Researcher: The surface this antibody Fv covers spans strands, an acidic loop and a helix of a HicB-like antitoxin domain-containing protein from Eubacteriales.

Target: MHKYEFPVLIERDEDGVYIGTVPSLRGCHSQTKTVPTLLKRIKEAILLCLEVEKEVPHLKFVGLQEVEVTAK

Starting Fv: VH: QVQLVQSGAEVKKPGSSVKVSCKASGYIIYRYEMHWVRQAPGQGLEWIGYIYPKSGALEYNQKFKDKATITADESTNTAYMELSSLRSEDTAVYYCARRRYDWDYWGQGTLVTVSS VL: DIQMTQSPSTLSASVGDRVTITCSASSSVDELHWYQQKPGKAPKLLIYTTDKLESGVPARFSGSGSGTEFTLTISSLQPDDFATYYCHQYFLRGSTFGQGTKVEVK

Modeller: All structures and outcomes here are computed predictions, not measurements. Binder residues carry HC or LC, for heavy or light chain; unmarked residues are the target's. Numbering is sequential along each chain. Each mutant is compared with the parent, the best design so far.

Researcher: Consider HC Y52G/Y101R. Does it raise, lower or preserve binding?

Modeller: Lowers it sharply, by prediction. In the parent, HC Tyr52 rests against His29, and HC Tyr101 against Val17 and Lys33. The mutant cannot be placed reliably; perhaps glycine sacrifices packing while arginine repels Lys33.

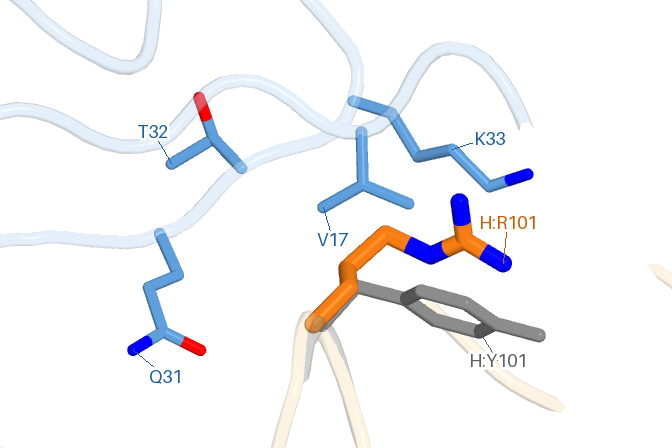
HC Y101R overlaid on the parent's pose, with the old side chain gray, the new orange, and target Val17, Gln31, Thr32 and Lys33 blue. Dashes in these pictures mark polar contacts in a single prediction; only those that persist from model to model count as bonds in the text.

Researcher: Is HC R31L/A57V/Y101P worth making?

Modeller: Probably not; predicted binding falls steeply. HC Arg31 pairs with Glu14, HC Ala57 meets Gly27, and HC Tyr101 covers Val17. No dependable complex emerges. Leucine cannot keep the salt bridge, and proline may distort the loop.

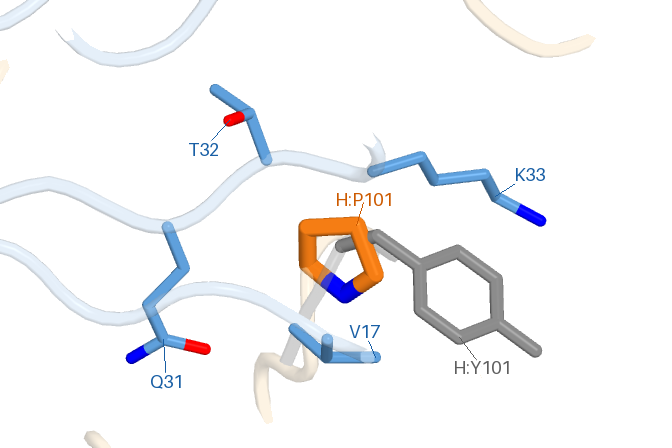
HC Y101P near Val17 and Lys33.

Researcher: Does HC E33Q/Y50F with LC Y48T improve complementarity?

Modeller: No, modelled binding is far worse. HC Glu33 hydrogen-bonds to His29, HC Tyr50 lies against it, and LC Tyr48 meets Lys33. The mutant's placement is uncertain, leaving the cause unresolved.

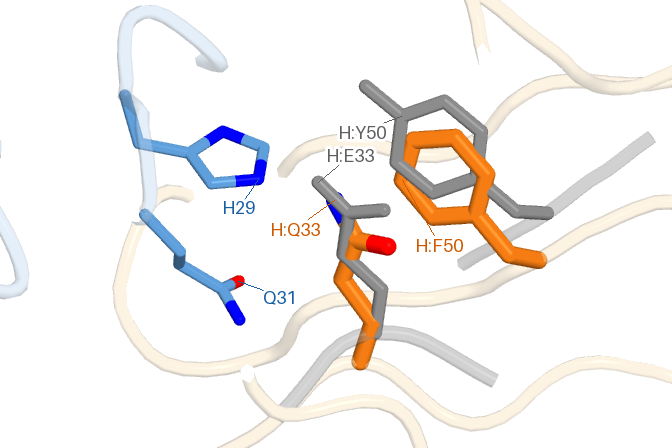
HC E33Q/Y50F near His29 and Gln31.

Researcher: Should LC E31R/L92V leave binding intact or change it?

Modeller: Expect a change for the worse. LC Glu31 pairs with Arg41; arginine pairs with Glu44 instead, but sits close to Arg41, probably repelling it. LC Val92 keeps leucine's contacts with Ala45 and Leu48.

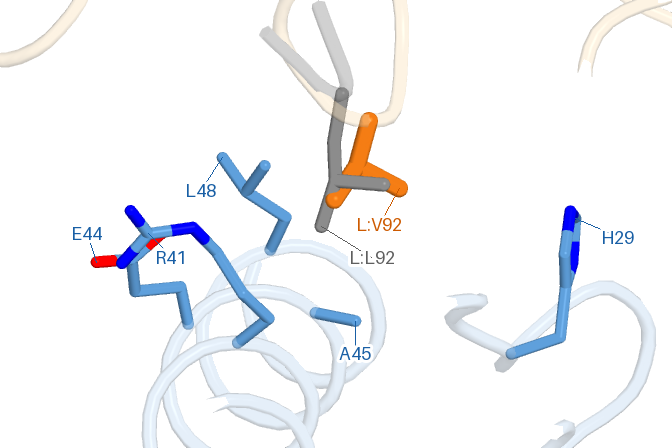
LC L92V near Ala45 and Leu48.

Researcher: Does HC G56W/R100L/Y101E raise, lower or preserve binding?

Modeller: Lowers it greatly in the prediction, with no trustworthy pose. Leucine cannot reproduce HC Arg100's salt bridges to Asp13 and Asp15. Glutamate replaces HC Tyr101's packing ring, and tryptophan may crowd Arg26 and Gly27, which HC Gly56 only grazes.

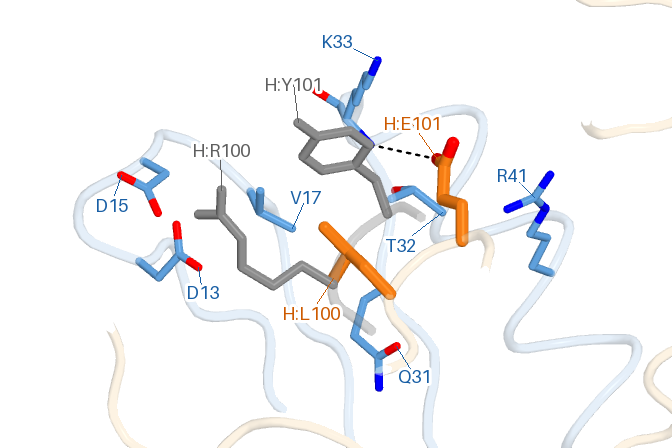
HC R100L/Y101E near Asp13, Asp15 and Lys33.

Researcher: Is LC D30S/E31Y worthwhile?

Modeller: Not for binding; little change is expected, so the parent stays. LC Ser30 gives up salt bridges to Lys40 and Arg41, while LC Tyr31 trades an Arg41 salt bridge for hydrogen bonding and packing. Those charge pairs seem replaceable.

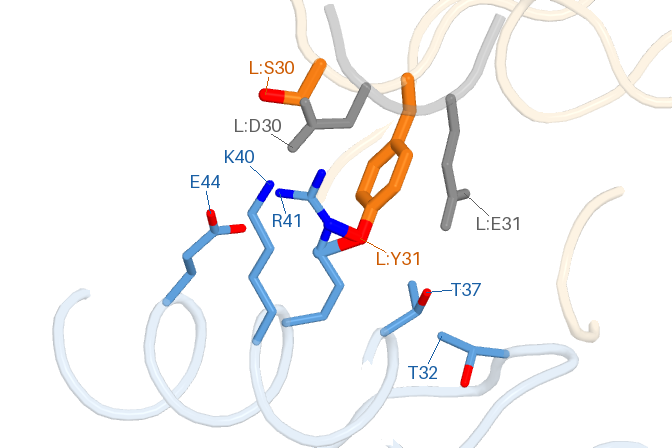
LC D30S/E31Y near Lys40, Arg41 and Glu44.

Researcher: Does HC E33S/G56Q/R100Q improve the fit?

Modeller: No, predicted binding is much weaker, with no reliable placement. Glutamine lacks HC Arg100's charge for Asp13 and Asp15, and serine may not reach His29 as HC Glu33 does. HC Gln56's share is unclear.

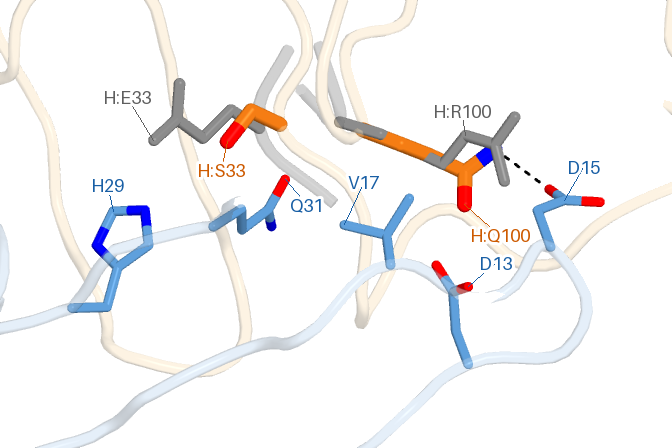
HC E33S/R100Q near Asp13, Asp15 and His29.

Researcher: Would HC Y32N/S55K with LC D30Y change binding?

Modeller: Yes, much for the worse, as computed. HC Tyr32 hydrogen-bonds to Asp13, HC Ser55 to Gly27 and His29, and LC Asp30 pairs with Lys40 and Arg41. The new arrangement is uncertain; lysine may overfill serine's niche.

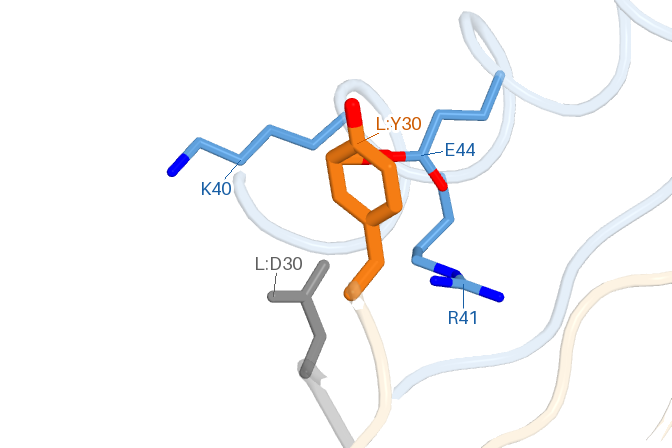
LC D30Y near Lys40, Arg41 and Glu44.

Researcher: Consider HC E33Y/K54H/S55W. Does binding rise, fall or hold?

Modeller: It is predicted to fall heavily, leaving no credible pose. Bulky rings may disrupt the His29 hydrogen bonds of HC Glu33 and HC Ser55, while histidine probably loses HC Lys54's salt bridge to Glu11.

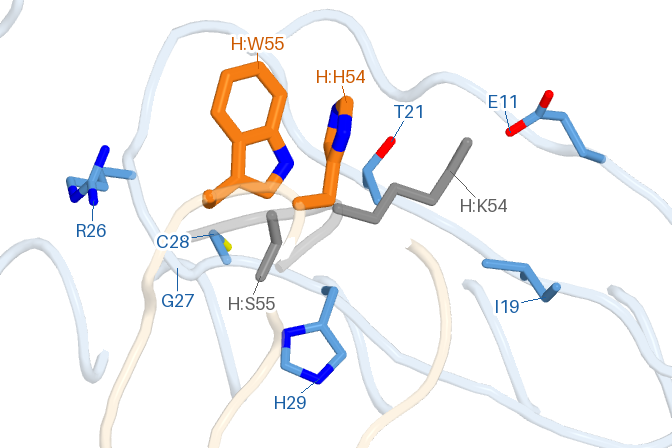
HC K54H/S55W overlaid on the parent's pose, near Glu11, Gly27 and His29.

Researcher: Is LC D30N/L92I worth making?

Modeller: Probably, yes. A gain is predicted, and this becomes the parent. LC Asn30 replaces aspartate's salt bridges with hydrogen bonds to Arg41 and Glu44, plausibly easing repulsion from Glu44. LC Ile92 keeps Ala45 and reaches Cys28 and His29. Either substitution could be responsible.

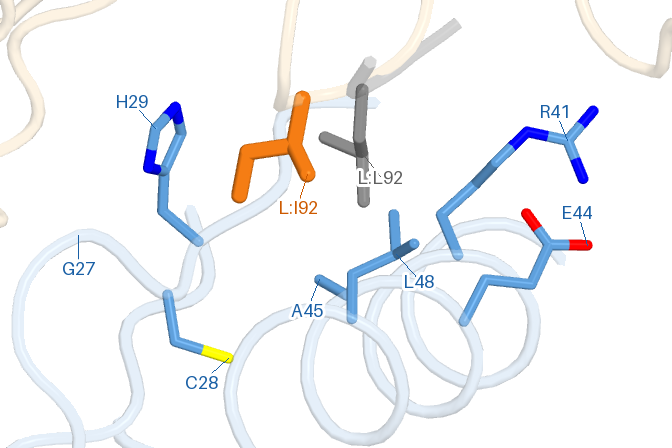
LC L92I near Cys28, His29 and Ala45.

Researcher: Does HC Y101V with LC N30S/F91N improve complementarity?

Modeller: Yes, modelled binding improves, and all three carry forward. HC Val101 retains tyrosine's Val17 and Lys33 contacts and adds Thr32, so a ring seems unnecessary. LC Ser30 keeps the Glu44 hydrogen bond, and LC Asn91 settles against Leu48, which phenylalanine only brushes.

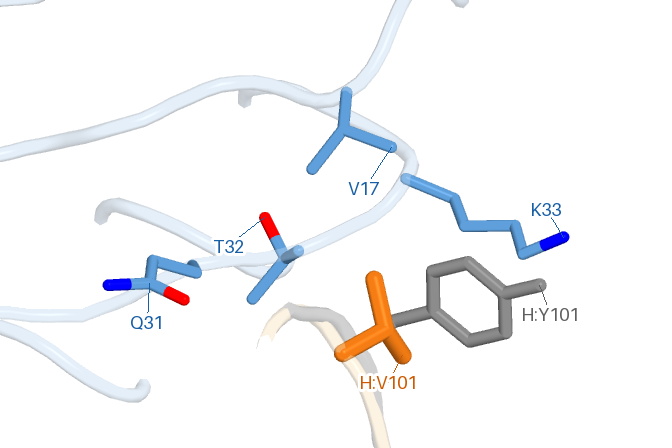
HC Y101V near Val17, Thr32 and Lys33.

Researcher: Should HC S55N with LC S30Q/I92Q leave binding intact?

Modeller: No, expect a large loss, with no settled pose. Longer side chains may disturb HC Ser55's bonds to Gly27 and His29 and LC Ser30's to Glu44. Polar glutamine may also suit Ala45 and Leu48 less than LC Ile92 does.

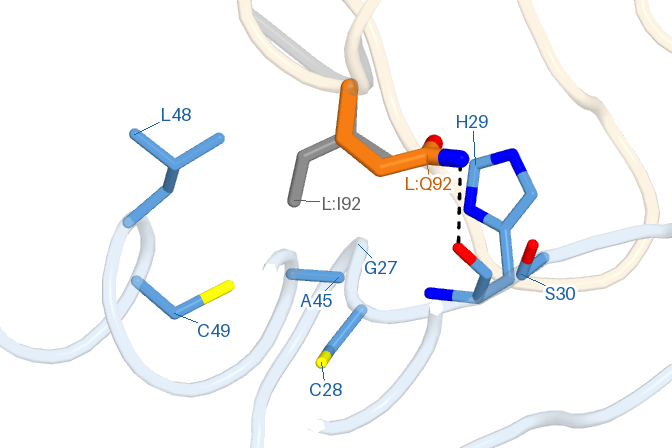
LC I92Q near His29, Ala45 and Leu48.

Researcher: Does HC Y32D/R100A with LC I92F raise, lower or preserve binding?

Modeller: Lowers it sharply, by prediction. HC Ala100 loses the Asp13 and Asp15 salt bridges, and HC Asp32 puts negative charge beside Asp13, tyrosine's hydrogen-bond partner. LC Phe92 adds Gly27, Cys28 and Cys49 contacts, apparently without compensating.

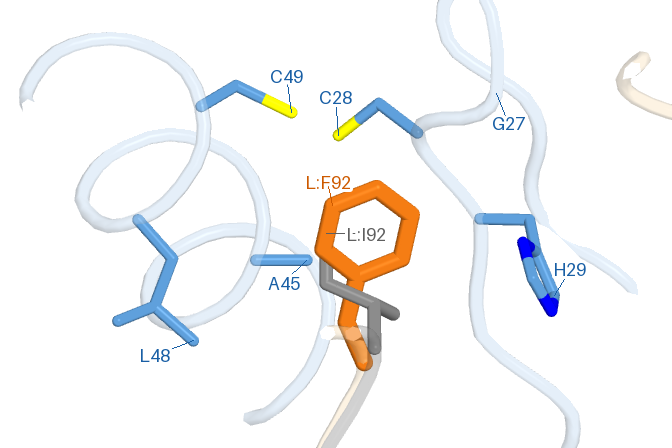
LC I92F near Gly27, Cys28 and Cys49.

Researcher: Is HC Y32D/K54A with LC Y48E worthwhile?

Modeller: Probably not; predicted binding falls. HC Ala54 loses the Glu11 salt bridge, and LC Glu48 loses tyrosine's Lys33 contact. HC Asp32 exchanges Asp13 and Ile19 for a Gln31 hydrogen bond. Any of these losses could matter.

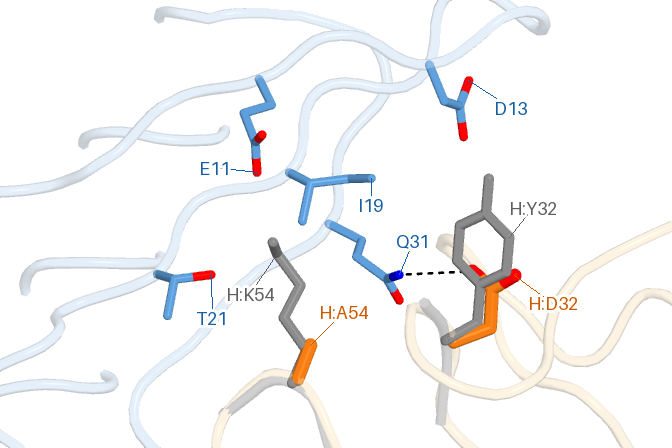
HC Y32D/K54A near Glu11, Asp13 and Gln31.

Researcher: Does HC K54R/R100K with LC S30D improve the fit?

Modeller: No, computed binding is far worse. Both HC positions keep their salt bridges but lose some packing. LC Asp30 pairs with Arg41 but may repel Glu44, serine's hydrogen-bond partner. The contacts hardly explain so large a drop.

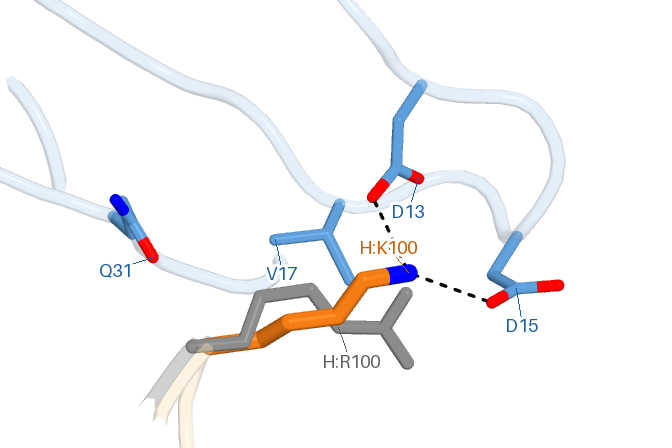
HC R100K near Asp13, Asp15 and Val17.

Researcher: Would LC Y48A/I92F leave binding intact or change it?

Modeller: Change it for the worse, in the prediction. LC Ala48 loses Lys33. LC Phe92 adds Cys49, but LC Asn91 leaves Leu48, so the lost packing may outweigh the gain.

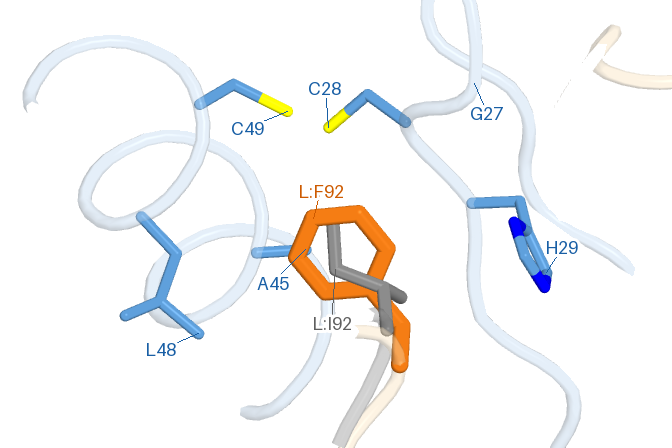
LC I92F near Ala45, Leu48 and Cys49.

Researcher: Consider HC R31Y/W103K with LC I92V. Does binding rise, fall or hold?

Modeller: Predicted binding rises, making this the parent. HC Lys103 pairs with Asp15, whereas tryptophan has no lasting contact, and HC Asp102 gains a salt bridge to Lys33. These may outweigh losing HC Arg31's bridge to Glu14 and HC Tyr32's hold on Asp13 and Ile19. LC Val92 keeps His29, Ala45 and Leu48.

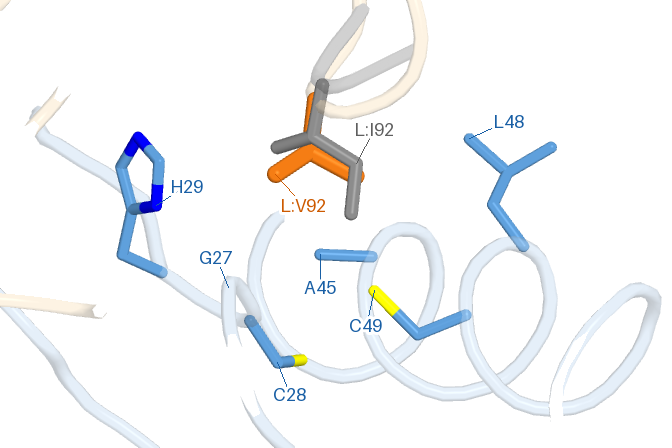
LC I92V near His29, Ala45 and Leu48.

Researcher: Which design is best overall?

Modeller: That mutant, with a confidently modelled interface and far better predicted binding than the start. It carries HC R31Y/Y101V/W103K and LC D30S/F91N/L92V: VH: QVQLVQSGAEVKKPGSSVKVSCKASGYIIYYYEMHWVRQAPGQGLEWIGYIYPKSGALEYNQKFKDKATITADESTNTAYMELSSLRSEDTAVYYCARRRVDKDYWGQGTLVTVSS VL: DIQMTQSPSTLSASVGDRVTITCSASSSVSELHWYQQKPGKAPKLLIYTTDKLESGVPARFSGSGSGTEFTLTISSLQPDDFATYYCHQYNVRGSTFGQGTKVEVK

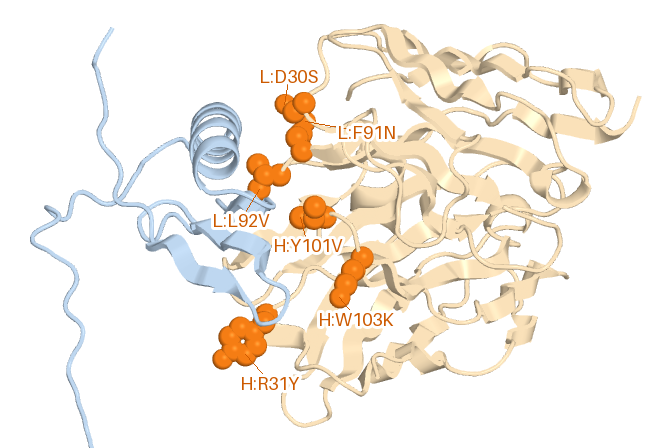
The final complex, target pale blue and binder pale orange, with substituted side chains as orange spheres.

Researcher: What does this target want from a binder?

Modeller: The substitutions come in groups, so individual preferences are inferred. The predictions favor positive charges facing Glu11, Asp13 and Asp15, from HC Lys54, HC Arg100 and HC Lys103, with HC Asp102 opposite Lys33. Around Gly27 and His29, they favor small HC Ser55 and HC Ala57, hydrogen-bonding HC Glu33, and aromatic HC Tyr50 and HC Tyr52. Compact HC Val101 suffices beside Thr32 and Lys33.

Along the helix, they favor small, neutral LC Ser30 at Glu44, LC Asn91 and LC Arg93 against Leu48, and a branched aliphatic residue such as LC Val92 over Ala45. They disfavor mutants that replace HC Arg100 or LC Tyr48, enlarge HC Ser55, make LC position 92 polar or aromatic, or put acids beside Asp13 or Glu44.